Reading a minibinder interface on a DUF1653 protein

The binder covers a patch of strands and loops on a bacterial DUF1653 domain-containing protein, including the end of the chain shown. The surface mixes nonpolar side chains, charged groups and exposed backbone. All structures and outcomes here are computed predictions, untested by experiment.

Target: MDELEKRKIELRNHKGKIVRHFKGKDYLILDFAIYTETEEELVIYKALYSNCGVFARPIDMFVSEVDHRKYPQINQKLRFELVESIS

Starting binder, 92 residues: GEPVSGKHLSPRVFRDIVRKISRELGGRVSPRDVTVQLLARSPDVALLVVVLRHVAGGVVEWIVYLFAVDRRGNVRLISAQEATRLKERLSQ

This is the structural model for those sequences.
């Protein structure tokens, strides 16, 4: 199983959890949907900042890495990462 | 002990959070339906996001609550606007 598939499997287990975009904004994972026209899987997620908009993004794009040549100051590896869970 | 230390939340703070969410919802809240994540912190305050899995009529709703927790373990439910300002301050 390749790395991309491992990331998708992990992400699908995080409905109801908060992830952080590398620019610092936080989002709630709401659900996953299939776009029937292309069979593309979409991540459905909600902003925790003002407006609280709901967005959809292809899962392959969602789990992709930060371009560190463009953003050399960013230590985060993935464009979205799970926020630290506390128990 | 500290209210928030590493990946741990004191049992008292967690109980107080569940109690406050139950009041806001107007009904019982099972701790098993509550997820807590740490958004930001300083030595004096922690900003927590708490997600309640609420099932009504066979439909799952994810309800988000934001809390500030001080050094003494006092929990305060806060607005999204206040949480944004606090997060910005703690990220400086």
């Amino acid at each position: 199983m390749d790395e991309l598939e491992k990331r998708k499997i992990e992400l699908r287990n995080h409905k109801g959890k908060i992830v952080r975009h590398f620019k610092g904004k936080d989002y709630l994972i709401l659900d996953f949907a299939i776009y029937t026209e292309t069979e593309e899987e979409l991540v459905i997620y909600k902003a925790l900042y003002s407006n609280c908009g709901v967005f959809a993004r292809p899962i392959d794009m969602f789990v992709s890495e930060v371009d560190h040549r463009k953003y050399p100051q960013i230590n985060q590896k993935l464009r979205f990462e799970l926020v630290e869970s506390i128990s | 002990g500290e209210p928030v230390s590493g990946k741990h939340l004191s049992p008292r703070v967690f109980r107080d959070i569940v109690r406050k969410i139950s009041r806001e919802l107007g009904g019982r809240v099972s701790p098993r339906d509550v997820t807590v994540q740490l958004l930001a912190r300083s030595p004096d305050v922690a900003l927590l996001v708490v997600v309640l899995r609420h099932v009504a009529g066979g439909v799952v709703e994810w309800i988000v609550y934001l809390f500030a927790v001080d050094r003494r373990g006092n929990v305060r439910l806060i607005s999204a606007q206040e949480a944004t300002r606090l997060k910005e301050r703690l990220s400086q």

Each design mutates the running best, which is initially the starting binder.

Q: What does K7V+V49I do? Binder loop residue Lys7 touches target Glu84 and shares a backbone hydrogen bond with Ser87. Val49, on the binder's second strand, meets target Ile18.

A: The design comes out far behind in the prediction, with no reliable placement on the target. Either mutation could be responsible.

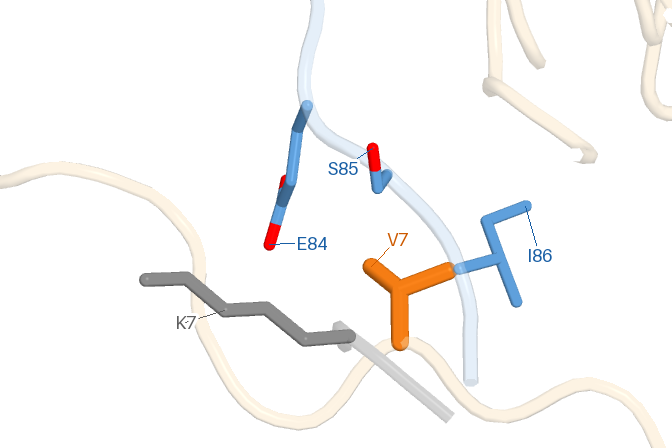
K7V is shown with the old side chain in gray, the new in orange, and target Glu84, Ser85 and Ile86 in blue. Dashes in these pictures mark polar contacts in a single prediction; some don't hold up in repeat predictions, and the text doesn't count them.

Q: How does Q37R+L39M fare on the binder's first strand? Gln37 touches target Lys17, Ile18, Val83 and Glu84, hydrogen bonding to the Ile18 and Val83 backbones. Binder Leu39 touches target Val83, and its backbone bonds to Arg20.

A: The pair is predicted to destabilize the complex greatly, leaving no dependable arrangement. Repulsion between the arginine and target Lys17 is one possible cause.

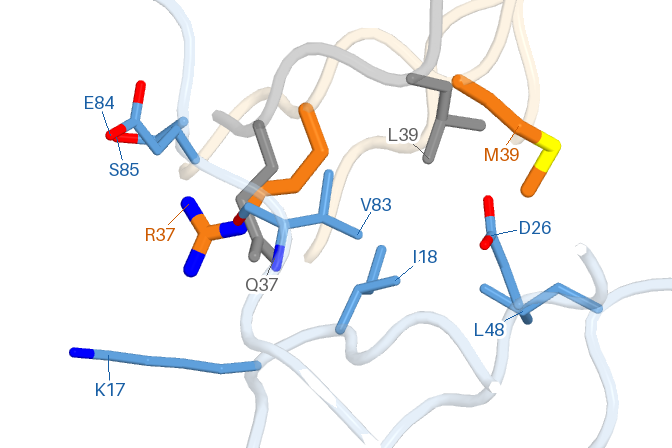
Q37R+L39M appears with target residues including Lys17, Ile18, Val83 and Glu84.

Q: What about L38Y? On the same strand, Leu38 rests against target Ile86 and pairs backbones with Glu84.

A: It falls far behind in the prediction, and the binder's position becomes uncertain. Tyrosine may be too bulky where the backbones meet.

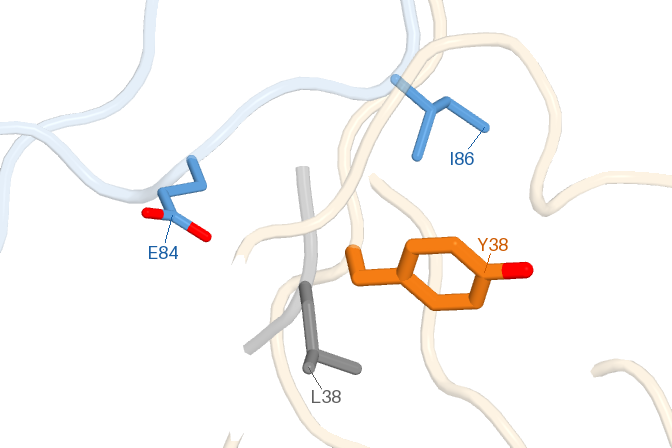
L38Y is shown with target Glu84 and Ile86.

Q: What follows from W62A? Trp62, on the binder's third strand, covers target Lys15, Gly16 and Leu30.

A: Strong destabilization is predicted, with no clear docking geometry. Alanine probably cannot replace the broad ring over this patch.

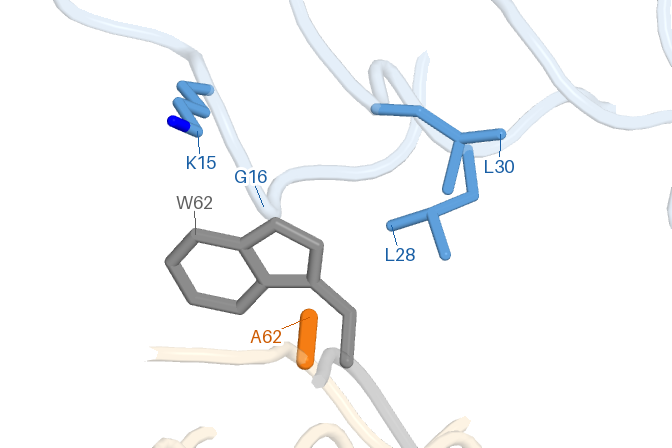
W62A is shown with target Lys15, Gly16, Leu28 and Leu30.

Q: How does L66F+A80S compare? The binder's third-strand Leu66 has no consistent target contact, and Ala80, in its second helix, grazes target Leu48.

A: This design comes out far ahead in the prediction and becomes the running best. Phe66 lies against target Leu48 and Cys52, while binder Ser80 and Thr84 hydrogen bond to the target's Ser50 backbone. The ring and hydroxyls plausibly secure this loop, outweighing the loss of binder Gln37's hydrogen bonds, though neither mutation can be credited alone.

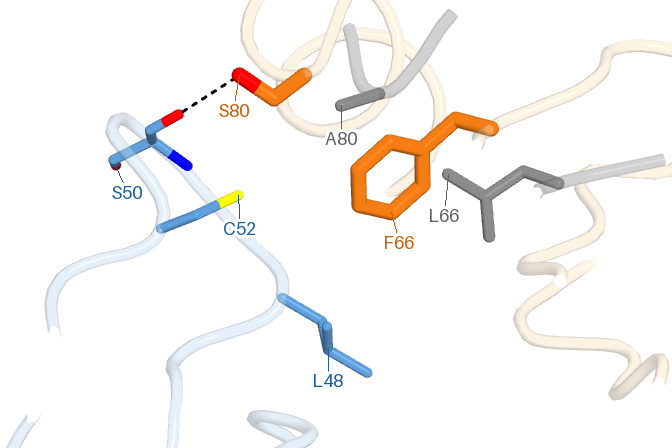
L66F+A80S appears with target Leu48, Ser50 and Cys52.

Q: What does Q37G+L48F do? Binder Gln37 now touches target Ile18, Val83 and Ser85. The binder's own Leu48, on its second strand, brushes target Ile86.

A: The prediction puts it far behind. Gly37 hardly reaches target Ile18, and Phe48 finds no lasting partner. Lost packing and a more flexible strand may contribute.

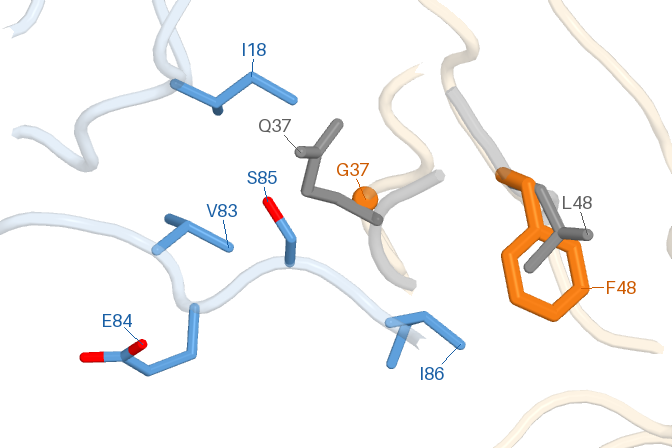
Q37G+L48F appears with target residues including Ile18, Val83, Ser85 and Ile86.

Q: What happens with L39E+Q81V? Binder Leu39 now rests on target Asp26, while Gln81, in the binder's second helix, skims target Ser50 and Asn51.

A: The pair is predicted to destabilize the complex sharply. Glu39 forms a salt bridge with target Arg20 and a hydrogen bond with Tyr49, but sits near negative Asp26. Binder Val81 makes no regular contact, Ser80 loses its hydrogen bond, and Phe66 trades target Leu48 and Cys52 for Tyr49. Repulsion and rearrangement may cost more than the new bonds supply.

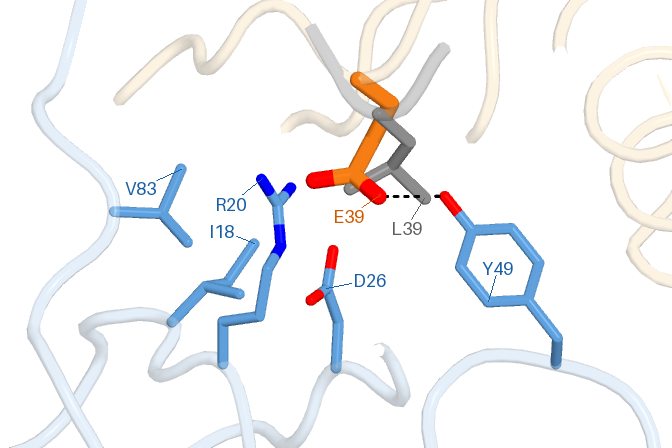
L39E is shown with target residues including Arg20, Asp26 and Tyr49.

Q: Where does L9V+W62M land? Binder loop residue Leu9 touches target Ile86 and Ser87, and binder Trp62 still covers target Lys15, Gly16 and Leu30.

A: It lands far behind in the prediction. Val9 only grazes target Ile86, Met62 exchanges target Leu30 for Leu28, and binder Val51 loses target Ile18. Both smaller side chains probably cover the surface less well.

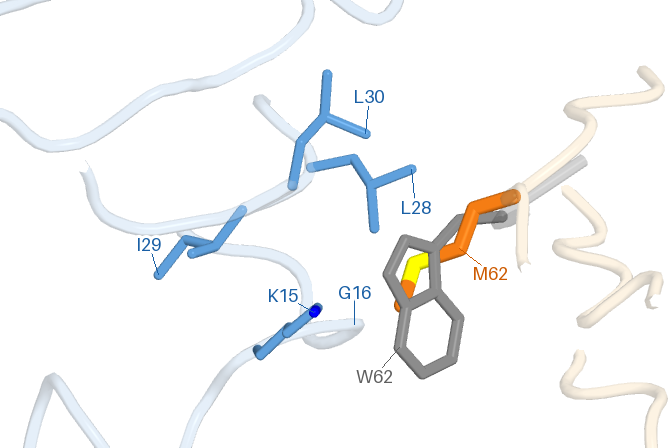
W62M is shown with target residues including Lys15, Gly16, Leu28 and Leu30.

Q: And K7A+L39V? Binder Lys7 pairs backbones with target Ser87, and binder Leu39 contacts target Asp26.

A: This design comes out behind in the prediction. Ala7 brushes target Glu84 through Ile86 without the backbone bond, a loss that may outweigh Val39's new backbone bond to target Arg20.

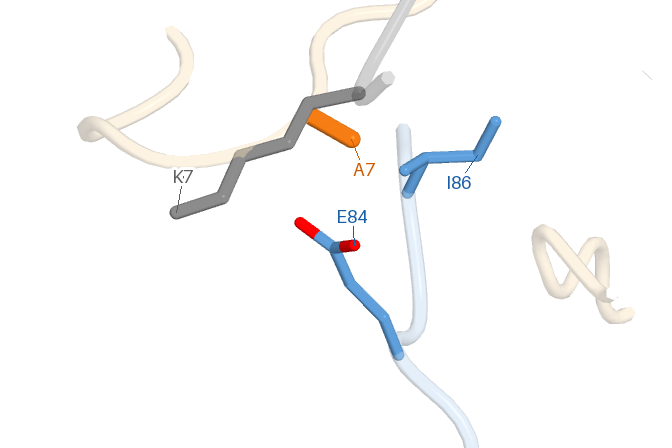
K7A appears with target Glu84 and Ile86.

Q: What is the effect of V49F? Binder Val49 now sits against target Ile18 and Leu48.

A: A large destabilization is predicted. Phe49 keeps both partners and adds target Asp26, Tyr49 and Val83, but binder Phe66 loses target Leu48 and Cys52. The new ring seems to displace existing packing, so touching more need not mean fitting better.

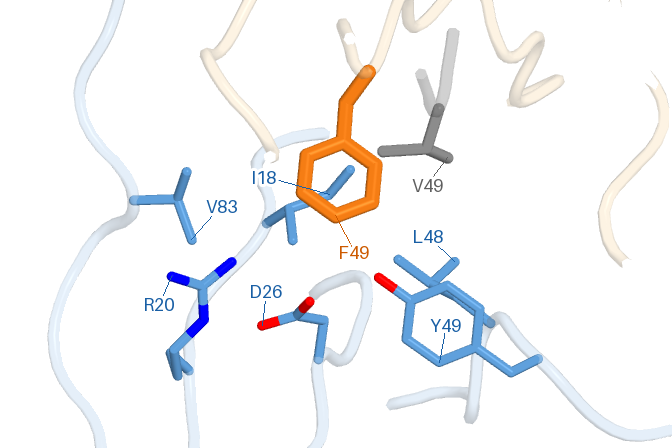
V49F is shown with target residues including Ile18, Asp26, Leu48, Tyr49 and Val83.

Q: What comes of S10N+G27A? Ser10 and Gly27 lie in binder loops, neither consistently touching the target.

A: The pair comes out ahead in the prediction and joins the running best. Neither new residue settles against the target, so the contacts do not explain the gain.

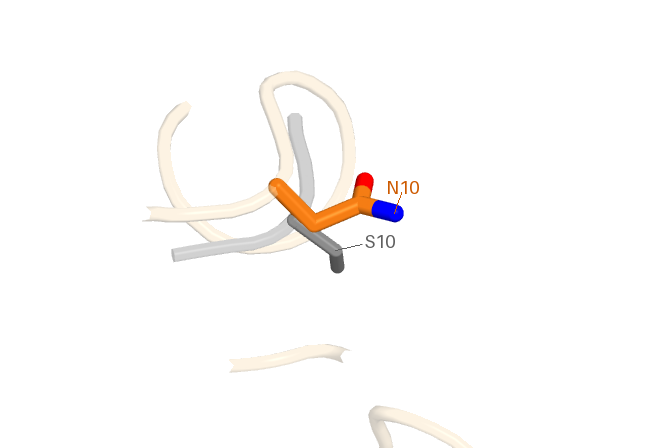
S10N is shown with no target residue near enough to draw.

Q: How does V64K fare? Val64, on the binder's third strand, touches target Leu48.

A: The prediction is about level, and valine stays. Lys64 keeps that contact and hydrogen bonds to the target's Leu48 and Ser50 backbones, but approaches its positive Lys46. Binder Ser80 and Thr84 lose their bonds to Ser50, so gains and losses may cancel.

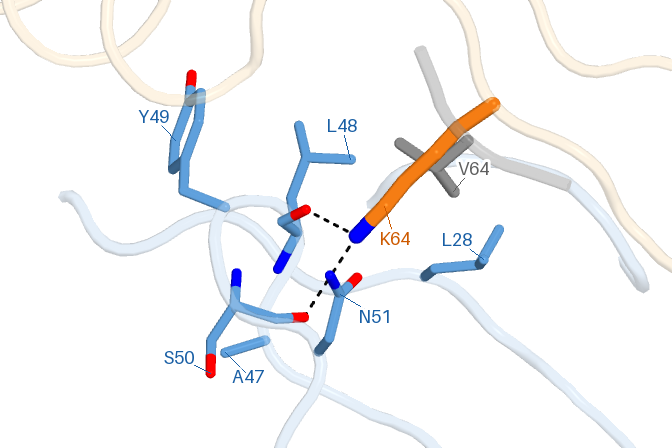
V64K appears with target residues including Leu28, Leu48 and Ser50.

Q: What if V64P replaces that same valine against target Leu48?

A: It is predicted to stabilize the complex and is carried forward. Pro64 meets target Leu28, Lys46 and Leu48, although binder Leu38 loses target Ile86. Proline often disrupts strands, but here its compact ring appears to extend the packing without lysine's charge.

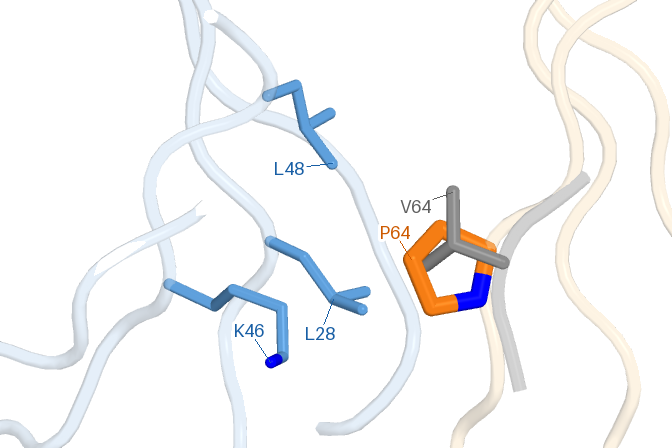
V64P is shown with target Leu28, Lys46 and Leu48.

Q: What does H8R+Q37V do? Binder loop residue His8 skims target Ile86 and Ser87, and binder Gln37 contacts target Ile18, Val83 and Ser85.

A: Predicted stability is essentially unchanged, and the pair is not kept. Both replacements retain those contacts, suggesting that position 37 can pack adequately without an amide.

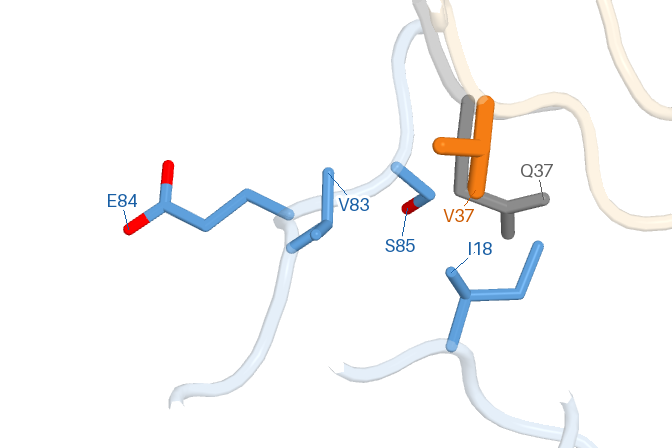
Q37V appears with target Ile18, Val83, Glu84 and Ser85.

Q: What about F66D? Binder Phe66 lies against target Leu48 and Cys52.

A: The mutation is predicted to destabilize the complex. Asp66 holds no lasting contact, and binder Ser80 loses its bond to target Ser50. A short, charged side chain probably suits this nonpolar patch poorly.

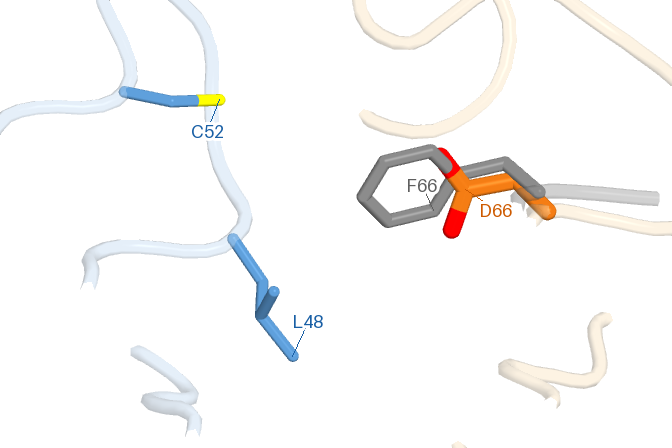
F66D is shown with target Leu48 and Cys52.

Q: How does F66H+K87R compare? Binder Phe66 touches target Leu48 and Cys52. Lys87, in the binder's second helix, forms a salt bridge with target Asp26 and bonds to the Gly24 backbone, close to positive Arg20.

A: It comes out behind in the prediction. Arg87 preserves lysine's interactions, whereas His66 only brushes target Leu48, making the smaller, more polar ring the likelier cause.

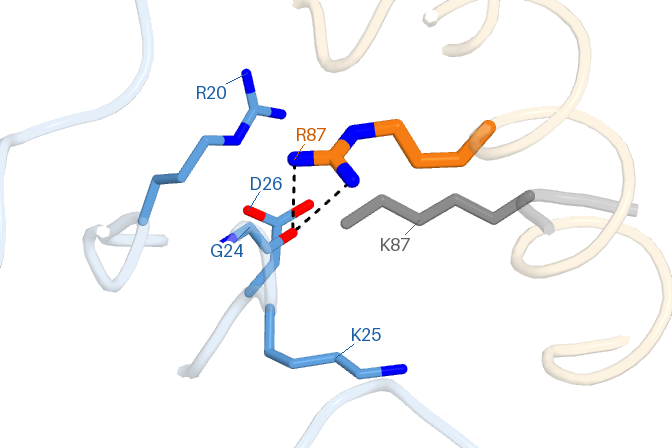
K87R appears with target Arg20, Gly24, Lys25 and Asp26.

The overall best carries S10N+G27A+V64P+L66F+A80S. It comes out far ahead of the start in the prediction, with a confidently modelled interface.

Final binder: GEPVSGKHLNPRVFRDIVRKISRELGARVSPRDVTVQLLARSPDVALLVVVLRHVAGGVVEWIPYFFAVDRRGNVRLISSQEATRLKERLSQ

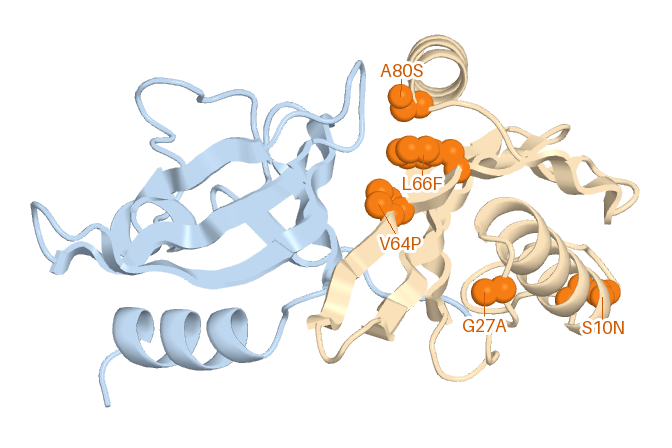
The final complex shows the target in pale blue and the binder in pale orange, with side chains that differ from the start as orange spheres.

Against this target, the predictions favor a largely nonpolar binder sheet with side chains matched to the available space. They prefer aromatic rings at binder position 62, over target Lys15, Gly16 and Leu30, and at 66, over target Leu48 and Cys52. Compact residues fill out the sheet: binder Pro64 against target Leu28, Lys46 and Leu48, and binder Val49 and Val51 around target Ile18. Glutamine or valine appears to serve at binder position 37.

Around this core, the favored design pairs the backbones of binder Lys7 and Val36 with target Ser87 and Ile86, with binder Leu9 packed alongside. Hydroxyls at binder positions 80 and 84 meet the target's Ser50 backbone, and a positive residue at binder position 87 meets target Asp26. The predictions argue against aromatic bulk at binder positions 38 and 49, shrinking Trp62, and acidic charge at 66. Less certainly, because the mutations come in pairs, they also disfavor glycine or arginine at 37, glutamate at 39 and histidine at 66.